Substitutions in a nanobody against ribonuclease VapC

The target is ribonuclease VapC from Gammaproteobacteria: MIVLDTNIIAALMLPVPNEKVIEWLDSQQHHHLYLPSIVIAEVRFGLQRMPSGQRQAAFFKQFSSLLQTLFIGRVLGFAQQEAEIYAILRAAREAQGKPMSICDAQIAAIARVHDFALATRNTKDFEGCGIRLINPFERLL

The starting nanobody, numbered sequentially along its chain: QVQLVESGGGLVQAGGSLRLSCAASGFTLDDLMPYWYRQAPGKEREWVAAIWPDSDLAEYADSVKGRFTISRDNAKNTVYLQMNSLKPEDTAVYYCYVLGDRSYWGQGTQVTVSA

This is the structural model for those sequences.
């Protein structure tokens, strides 16, 4: 079971594909892929900031398609259990001089509560969180 | 039977045209983003074109802009690639791809462009 970070979703939405991400995705059981609600917030915020027009509308349609197909039934929320883990993870990283953003700490907490791996381009941002990390942008061998 | 099936490949002389088809069965393409890829012998697979969900808006690789046109017919659950002004460099197996509830790849159709 693997939680996807925002940068993975962004790569899946682009019409110009990232070949390494597609290769990684082909190697996965797709029903094992999960999307944090925090990632939905980040993606939709980014789309909302785009200039109005055909391109913005096309991105909203693509994201809605991913939610209704690839991730149907596999969106993970941030509730009390995640909040308690969030506090532990974020405080521990600050004490190490490696602070986390609020969104990254929330995503990490979601992954840790479920004992899922996290797929991200920025694995260093999540080190020391007790989470197995995967970088789909790196070559598979 | 969930699948994508390409057709329309063949042998054509340089400067000629072909139209490839990609028919989906077992799922609906309307809200998905179909892609065309190609792979020449001994080379890595390369992206050619994509068409946005439920739209005529399309994107193309620089090497095919102005010569290739991707389109969709949602009533036939089919995506097309119109290939004009074909060059020997366009010789490859052409694949359609879509990400729905999982990755779907077609089996490929051979396009051969003779000098």

All structures and outcomes here are computed rather than measured, with each effect drawn from comparing predicted interfaces.

What do W52->Y and D54->G do in the nanobody's CDR2? They are predicted to leave the complex about as stable, so the starting design remains the incumbent. Y52 keeps tryptophan's contacts with target P15, A58 and F59, trading Q62 for a hydrogen bond to R55. G54 loses a backbone hydrogen bond to target K61, while binder W47 gains one to the P15 backbone. Gains and losses may cancel.

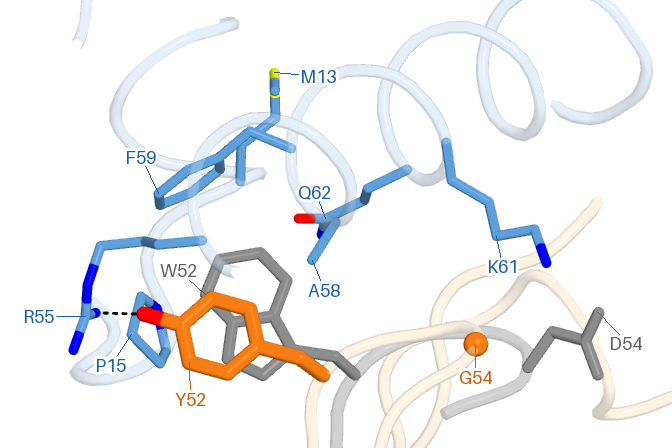
W52->Y and D54->G near target P15, R55, F59 and K61, with old side chains gray, new ones orange and target residues blue. Each close-up shows one of several predicted models, with close polar atoms joined by dashes; only those that persist from model to model count as bonds in the text.

How does the nanobody fare with A50->L in CDR2 and L99->Y in CDR3? The pair is predicted to destabilize the complex greatly, and no reliable binding arrangement emerges. In the incumbent, A50 rests against target P15, and L99 sits among target L12, L25, L66 and L70. Either site could be too tight for a larger residue, and tyrosine also brings a hydroxyl to a greasy patch.

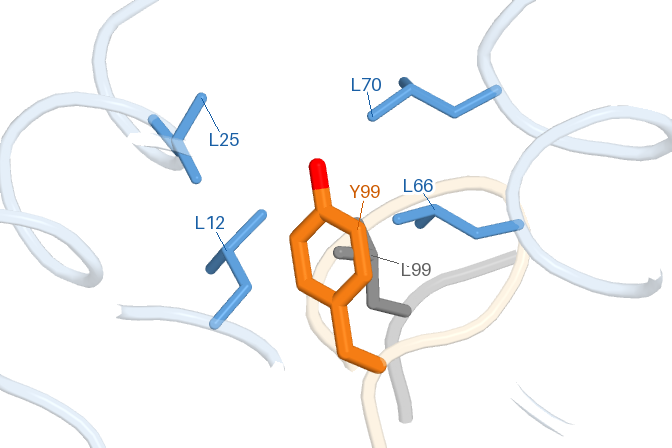
L99->Y among target L12, L25, L66 and L70.

What follows from L57->F in CDR2 with Y97->S in CDR3? Severe destabilization is predicted, with the nanobody's placement uncertain. L57 only grazes target Q54 and A58, whereas the Y97 ring lies against target I22. Serine probably cannot cover that hydrophobic side chain, though the added bulk at 57 may also matter.

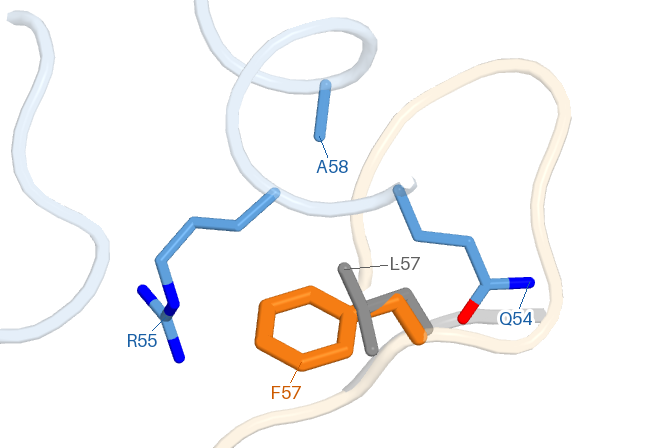
L57->F near target Q54, R55 and A58, with the variant laid onto the incumbent's pose.

What about D31->S in CDR1 and S103->T in CDR3? Predicted stability is essentially unchanged, and neither is adopted. Position 31 still hydrogen bonds to target S65 through its backbone, which needs no particular side chain. T103 keeps the bond to target D26 but exchanges hydrogen bonds to H30 for packing against H30 and L25, apparently an even trade.

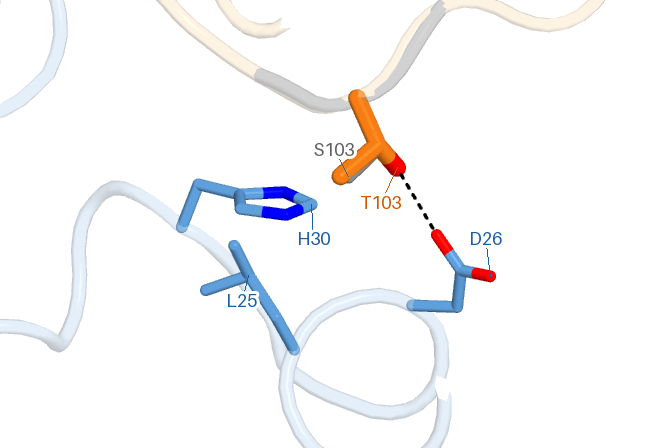
S103->T beside target L25, D26 and H30.

How do P53->K and D54->G affect CDR2? Together they are predicted to destabilize the complex sharply, leaving no dependable pose. P53 lies against target K61 and Q62, and the D54 backbone bonds to K61. Since G54 was tolerated alongside Y52, suspicion falls on the lysine, which removes proline's rigidity and puts positive charge near K61.

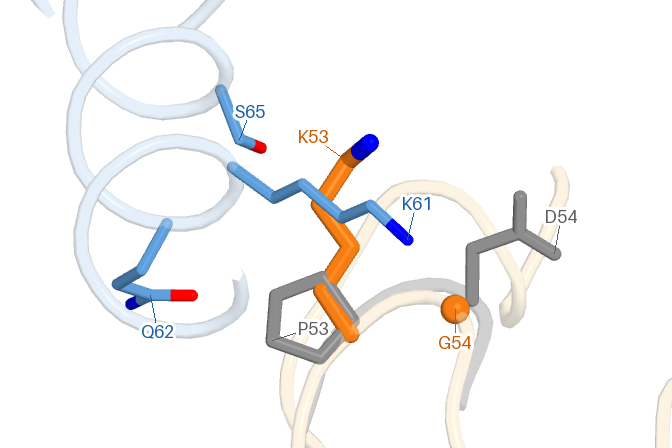
P53->K and D54->G near target K61, Q62 and S65.

What happens with D31->M, S55->G, G100->K and R102->G, spread over all three CDRs? The set is predicted to be strongly destabilizing, and the model cannot settle on a complex. In the incumbent, the D31 backbone bonds to target S65, the G100 backbone bonds to T69 and L70, and R102 leans on H30. S55 has no lasting contact. New glycines may loosen the loops, but no single cause can be identified.

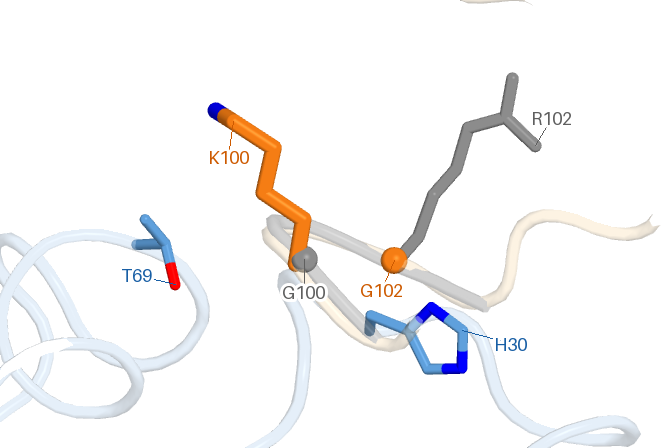
G100->K and R102->G near target H30 and T69.

What comes of L32->T in CDR1 with Y97->W, L99->M and S103->Y in CDR3? This design is predicted to destabilize the complex heavily and has no trustworthy pose. L32 merely brushes the target, but Y97 covers target I22, L99 meets the leucine cluster, and S103 bonds to D26 and H30. Bulkier rings and a more flexible side chain may together spoil that fit.

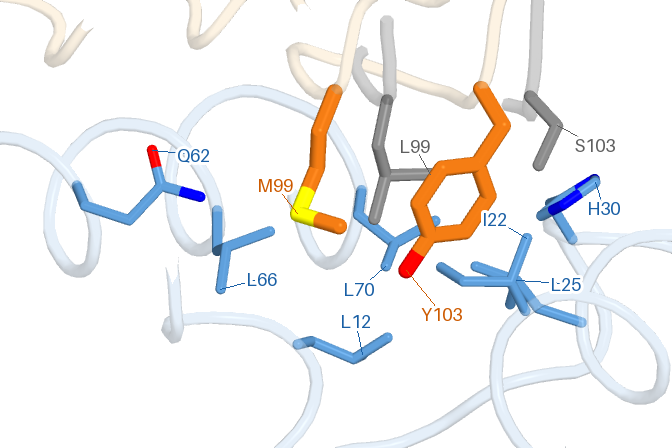
S103->Y and L99->M near target L12, L25, H30 and L66, with the variant laid onto the incumbent's pose.

What does A50->L do alone? It is predicted to destabilize the complex greatly, again without a reliable pose. Alanine's methyl group meets target P15 directly, so there is probably no room for leucine. This substitution could account for the earlier result with L99->Y, leaving that tyrosine's own effect unknown.

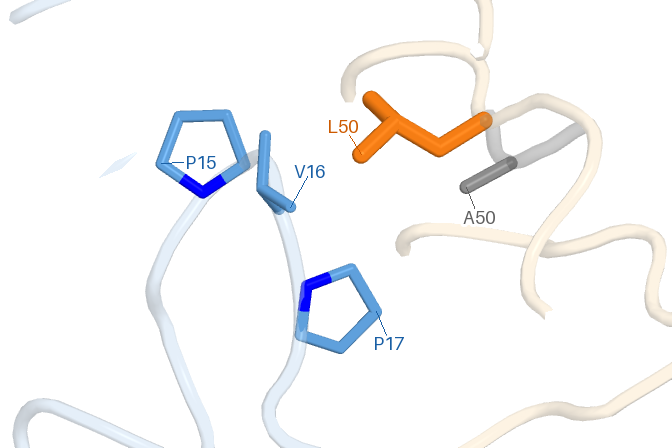
A50->L beside target P15, V16 and P17.

How does CDR2 respond to L57->R and E59->Q? A large destabilization is predicted. Q59 still touches target P15 but loses glutamate's salt bridge to R55, while R57 brings positive charge close to that same arginine. Binder G100 also loses its backbone bond to target L70. Replacing attraction with repulsion likely outweighs a new salt bridge between binder D54 and target K61.

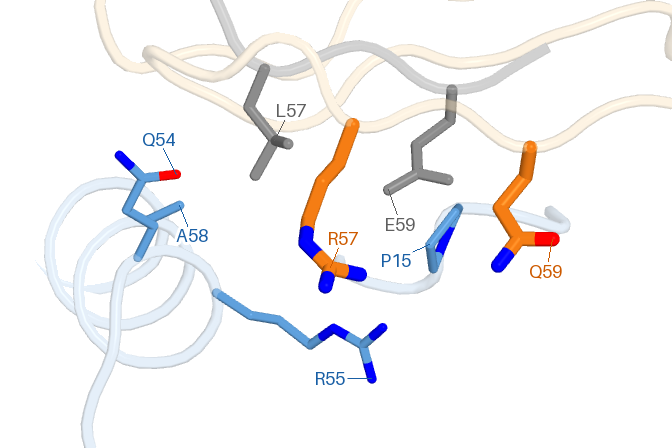
E59->Q and L57->R near target P15, Q54, R55 and A58.

What is the effect of L99->F and D101->V in CDR3? The complex is predicted to be far less stable, with no well-defined arrangement. D101 only skims target H30, T69 and L70, whereas L99 nestles against the target's leucines. A rigid ring may fit there poorly, although valine could also alter the loop.

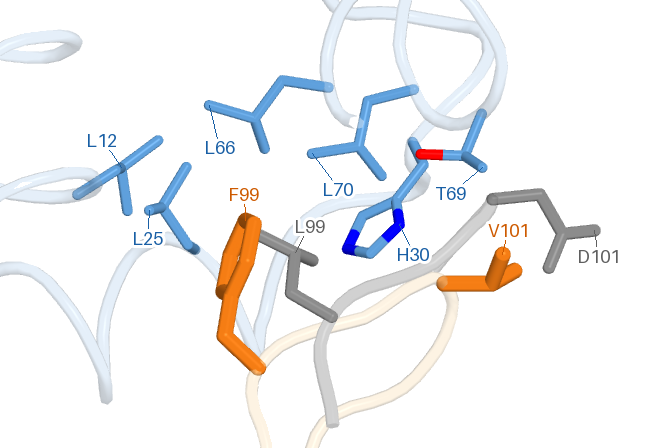
L99->F and D101->V near target L12, L25, L66, T69 and L70.

What do D54->P in CDR2 and D101->P in CDR3 bring? They are predicted to destabilize the complex severely, leaving the pose unresolved. The D54 backbone bonds to target K61, and D101 follows G100, whose backbone bonds to T69 and L70. Proline restricts backbone angles and lacks an amide hydrogen, so either loop might be distorted.

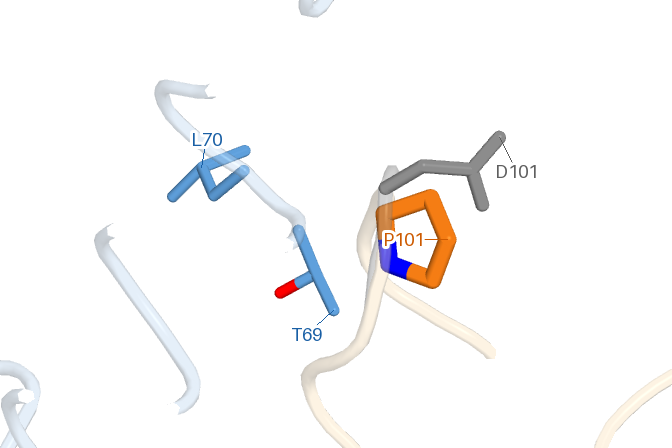
D101->P near target T69 and L70.

How do Y35->F in CDR1 and A50->V in CDR2 turn out? Predicted stability drops steeply, and no convincing pose is found. Y35 lies against target P15 and P17 and hydrogen bonds to the L14 backbone. Phenylalanine lacks the hydroxyl for that bond, and valine may crowd P15. Either could be responsible.

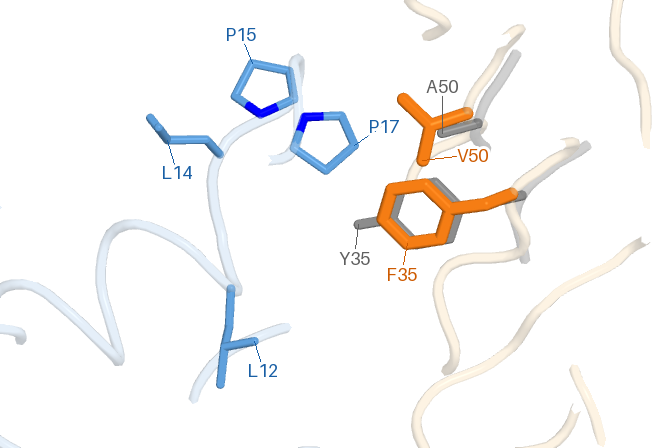
Y35->F and A50->V near target L14, P15 and P17.

What does A50->W do in CDR2? It is predicted to destabilize the complex drastically, with no dependable placement. A tryptophan ring is far larger than the methyl group that touches target P15. As with leucine and valine, the likeliest explanation is a lack of space.

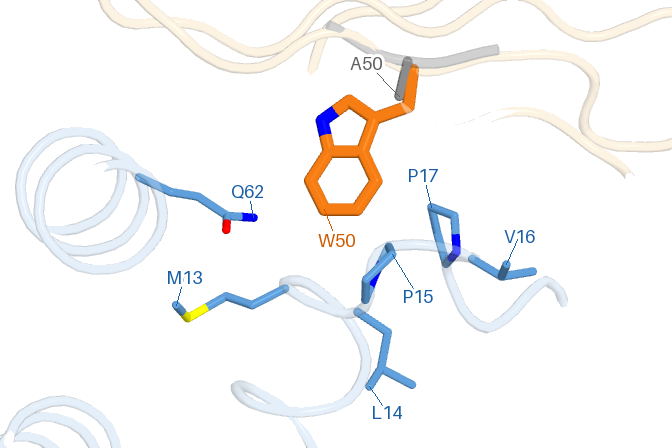
A50->W near target L14, P15, V16 and P17.

What results from P53->E and E59->F in CDR2 with G100->L and R102->T in CDR3? Strong destabilization is predicted, and the pose becomes uncertain. Phenylalanine cannot reproduce the E59 salt bridge to target R55. The other substitutions alter residues that meet target K61 and Q62, T69 and L70, and H30, respectively, so the cause remains open.

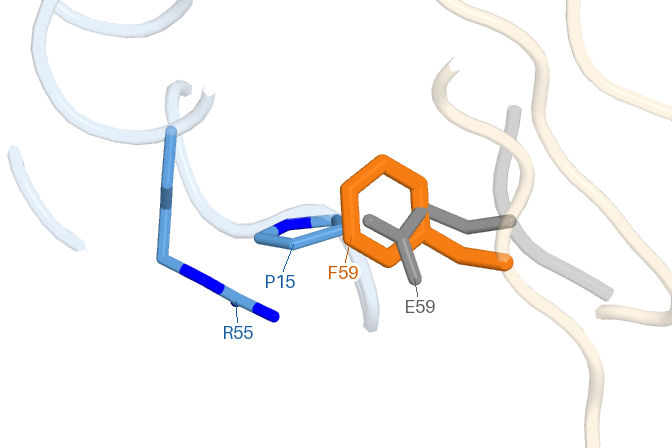
E59->F beside target P15 and R55.

What happens when L32->V, W52->Y, D54->G and G100->V are combined across the CDRs? They are predicted to stabilize the complex, and this design becomes the incumbent. V100 keeps the backbone bond to target T69 and adds packing against it, while losing the bond to L70. V32, like leucine, only grazes target S65. Y52 again bonds to target R55, and G54 gives up its bond to K61.

Elsewhere, binder D30 gains a salt bridge and a backbone bond to target K61, W47 bonds to the P15 backbone, and D31 loses its bond to S65. Because Y52 and G54 were neutral as a pair, the gain probably involves one or both valines, perhaps in concert with that pair.

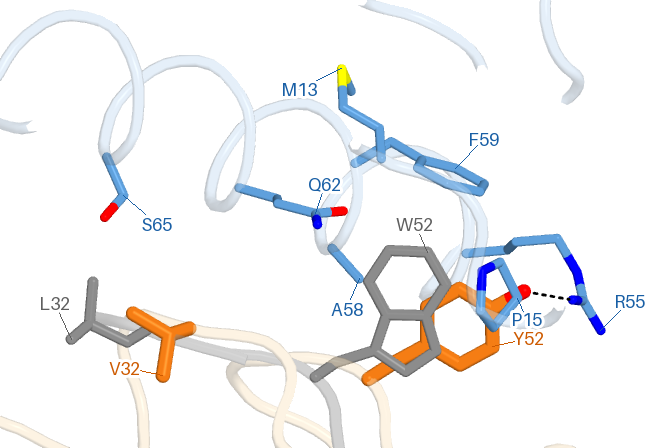
W52->Y and L32->V near target P15, R55, F59 and S65.

How do M33->F in CDR1 and S55->V in CDR2 compare with this incumbent? The pair is predicted to stabilize the complex and is carried forward. F33 keeps methionine's contacts with target P15 and Q62 and also reaches F59. V55 rests against target Q54, where serine had no lasting contact. The added nonpolar packing plausibly outweighs the contacts lost between binder W47 and target P17 and between binder P53 and target Q62, though neither substitution is tested alone.

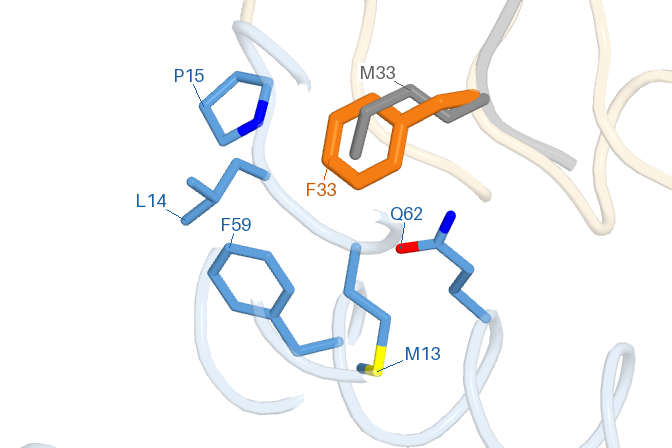
M33->F near target P15, F59 and Q62.

What do Y35->G, E59->D, L99->I and S103->D do across the CDRs? They are predicted to destabilize the complex greatly, with no reliable pose, so the incumbent stays. Glycine removes the ring and hydroxyl that engage target L14, P15 and P17. D59 has less reach toward target R55, I99 presents a different shape to the leucines, and D103 puts negative charge beside target D26. Any of these might contribute.

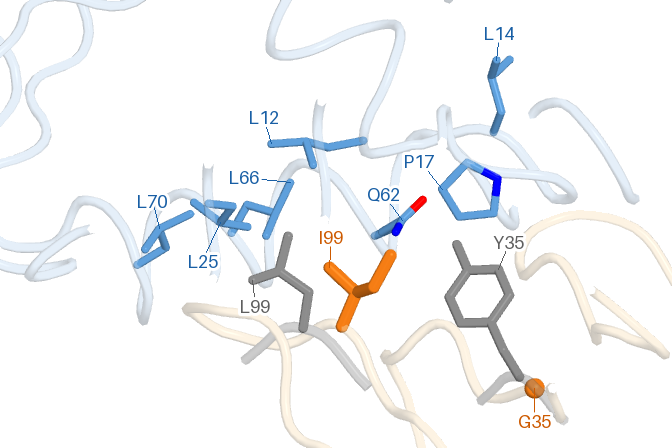
L99->I and Y35->G near target L12, L14, P17 and L66, with the variant laid onto the incumbent's pose.

What is the effect of P34->T in CDR1? It is predicted to stabilize the complex, giving a new incumbent. Neither proline nor threonine makes a lasting target contact, so direct contacts do not explain the gain. Freeing the backbone between binder F33 and Y35 may let those neighbors sit better.

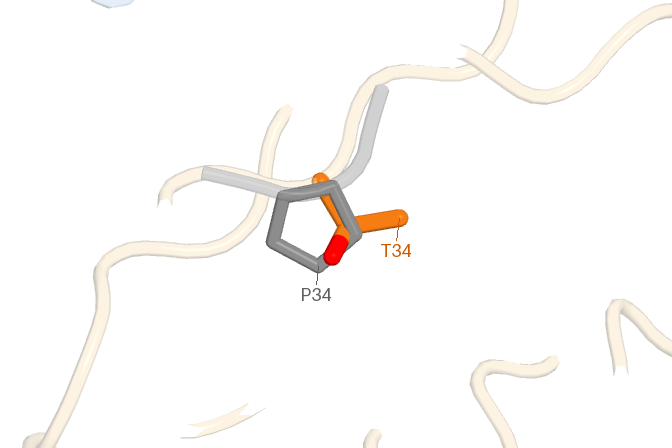
P34->T, with no target residue close enough to be drawn.

The best design carries L32->V, M33->F, P34->T, W52->Y, D54->G, S55->V and G100->V, and is predicted to form a far more stable complex than the start, with a confidently modelled interface: QVQLVESGGGLVQAGGSLRLSCAASGFTLDDVFTYWYRQAPGKEREWVAAIYPGVDLAEYADSVKGRFTISRDNAKNTVYLQMNSLKPEDTAVYYCYVLVDRSYWGQGTQVTVSA

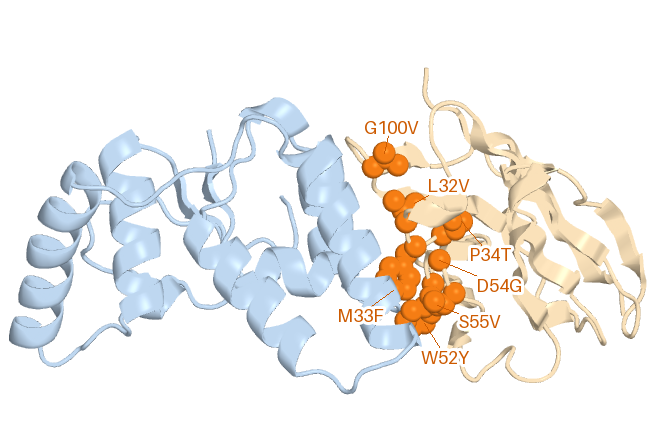
The whole final complex, with the target pale blue, the binder pale orange and side chains that differ from the start as orange spheres.

What does this target want from a binder? The predictions favor surrounding target P15 with aromatic residues at binder positions 33, 35, 47 and 52, with a small alanine at 50. The tyrosines at 35 and 52 add hydrogen bonds to the target's L14 backbone and R55. In CDR3, the favored design has Y97 over target I22, L99 against the leucine cluster, V100 against T69, and a small hydroxyl-bearing residue at 103, which joins framework W105 in bonding to D26.

Complementary charges complete the modelled interface: binder D30 and D31 pair with target K61, and framework E44 and R45 with R139 and E19. Binder P53 and V55 lie against the target helix carrying Q54, A58 and K61, and threonine is preferred to proline at 34.

The predictions argue most clearly against enlarging A50. On the weaker evidence of combined substitutions, they also disfavor positive charge near target R55 or K61, new prolines at 54 or 101, and replacing binder Y35, P53, E59, Y97 or L99.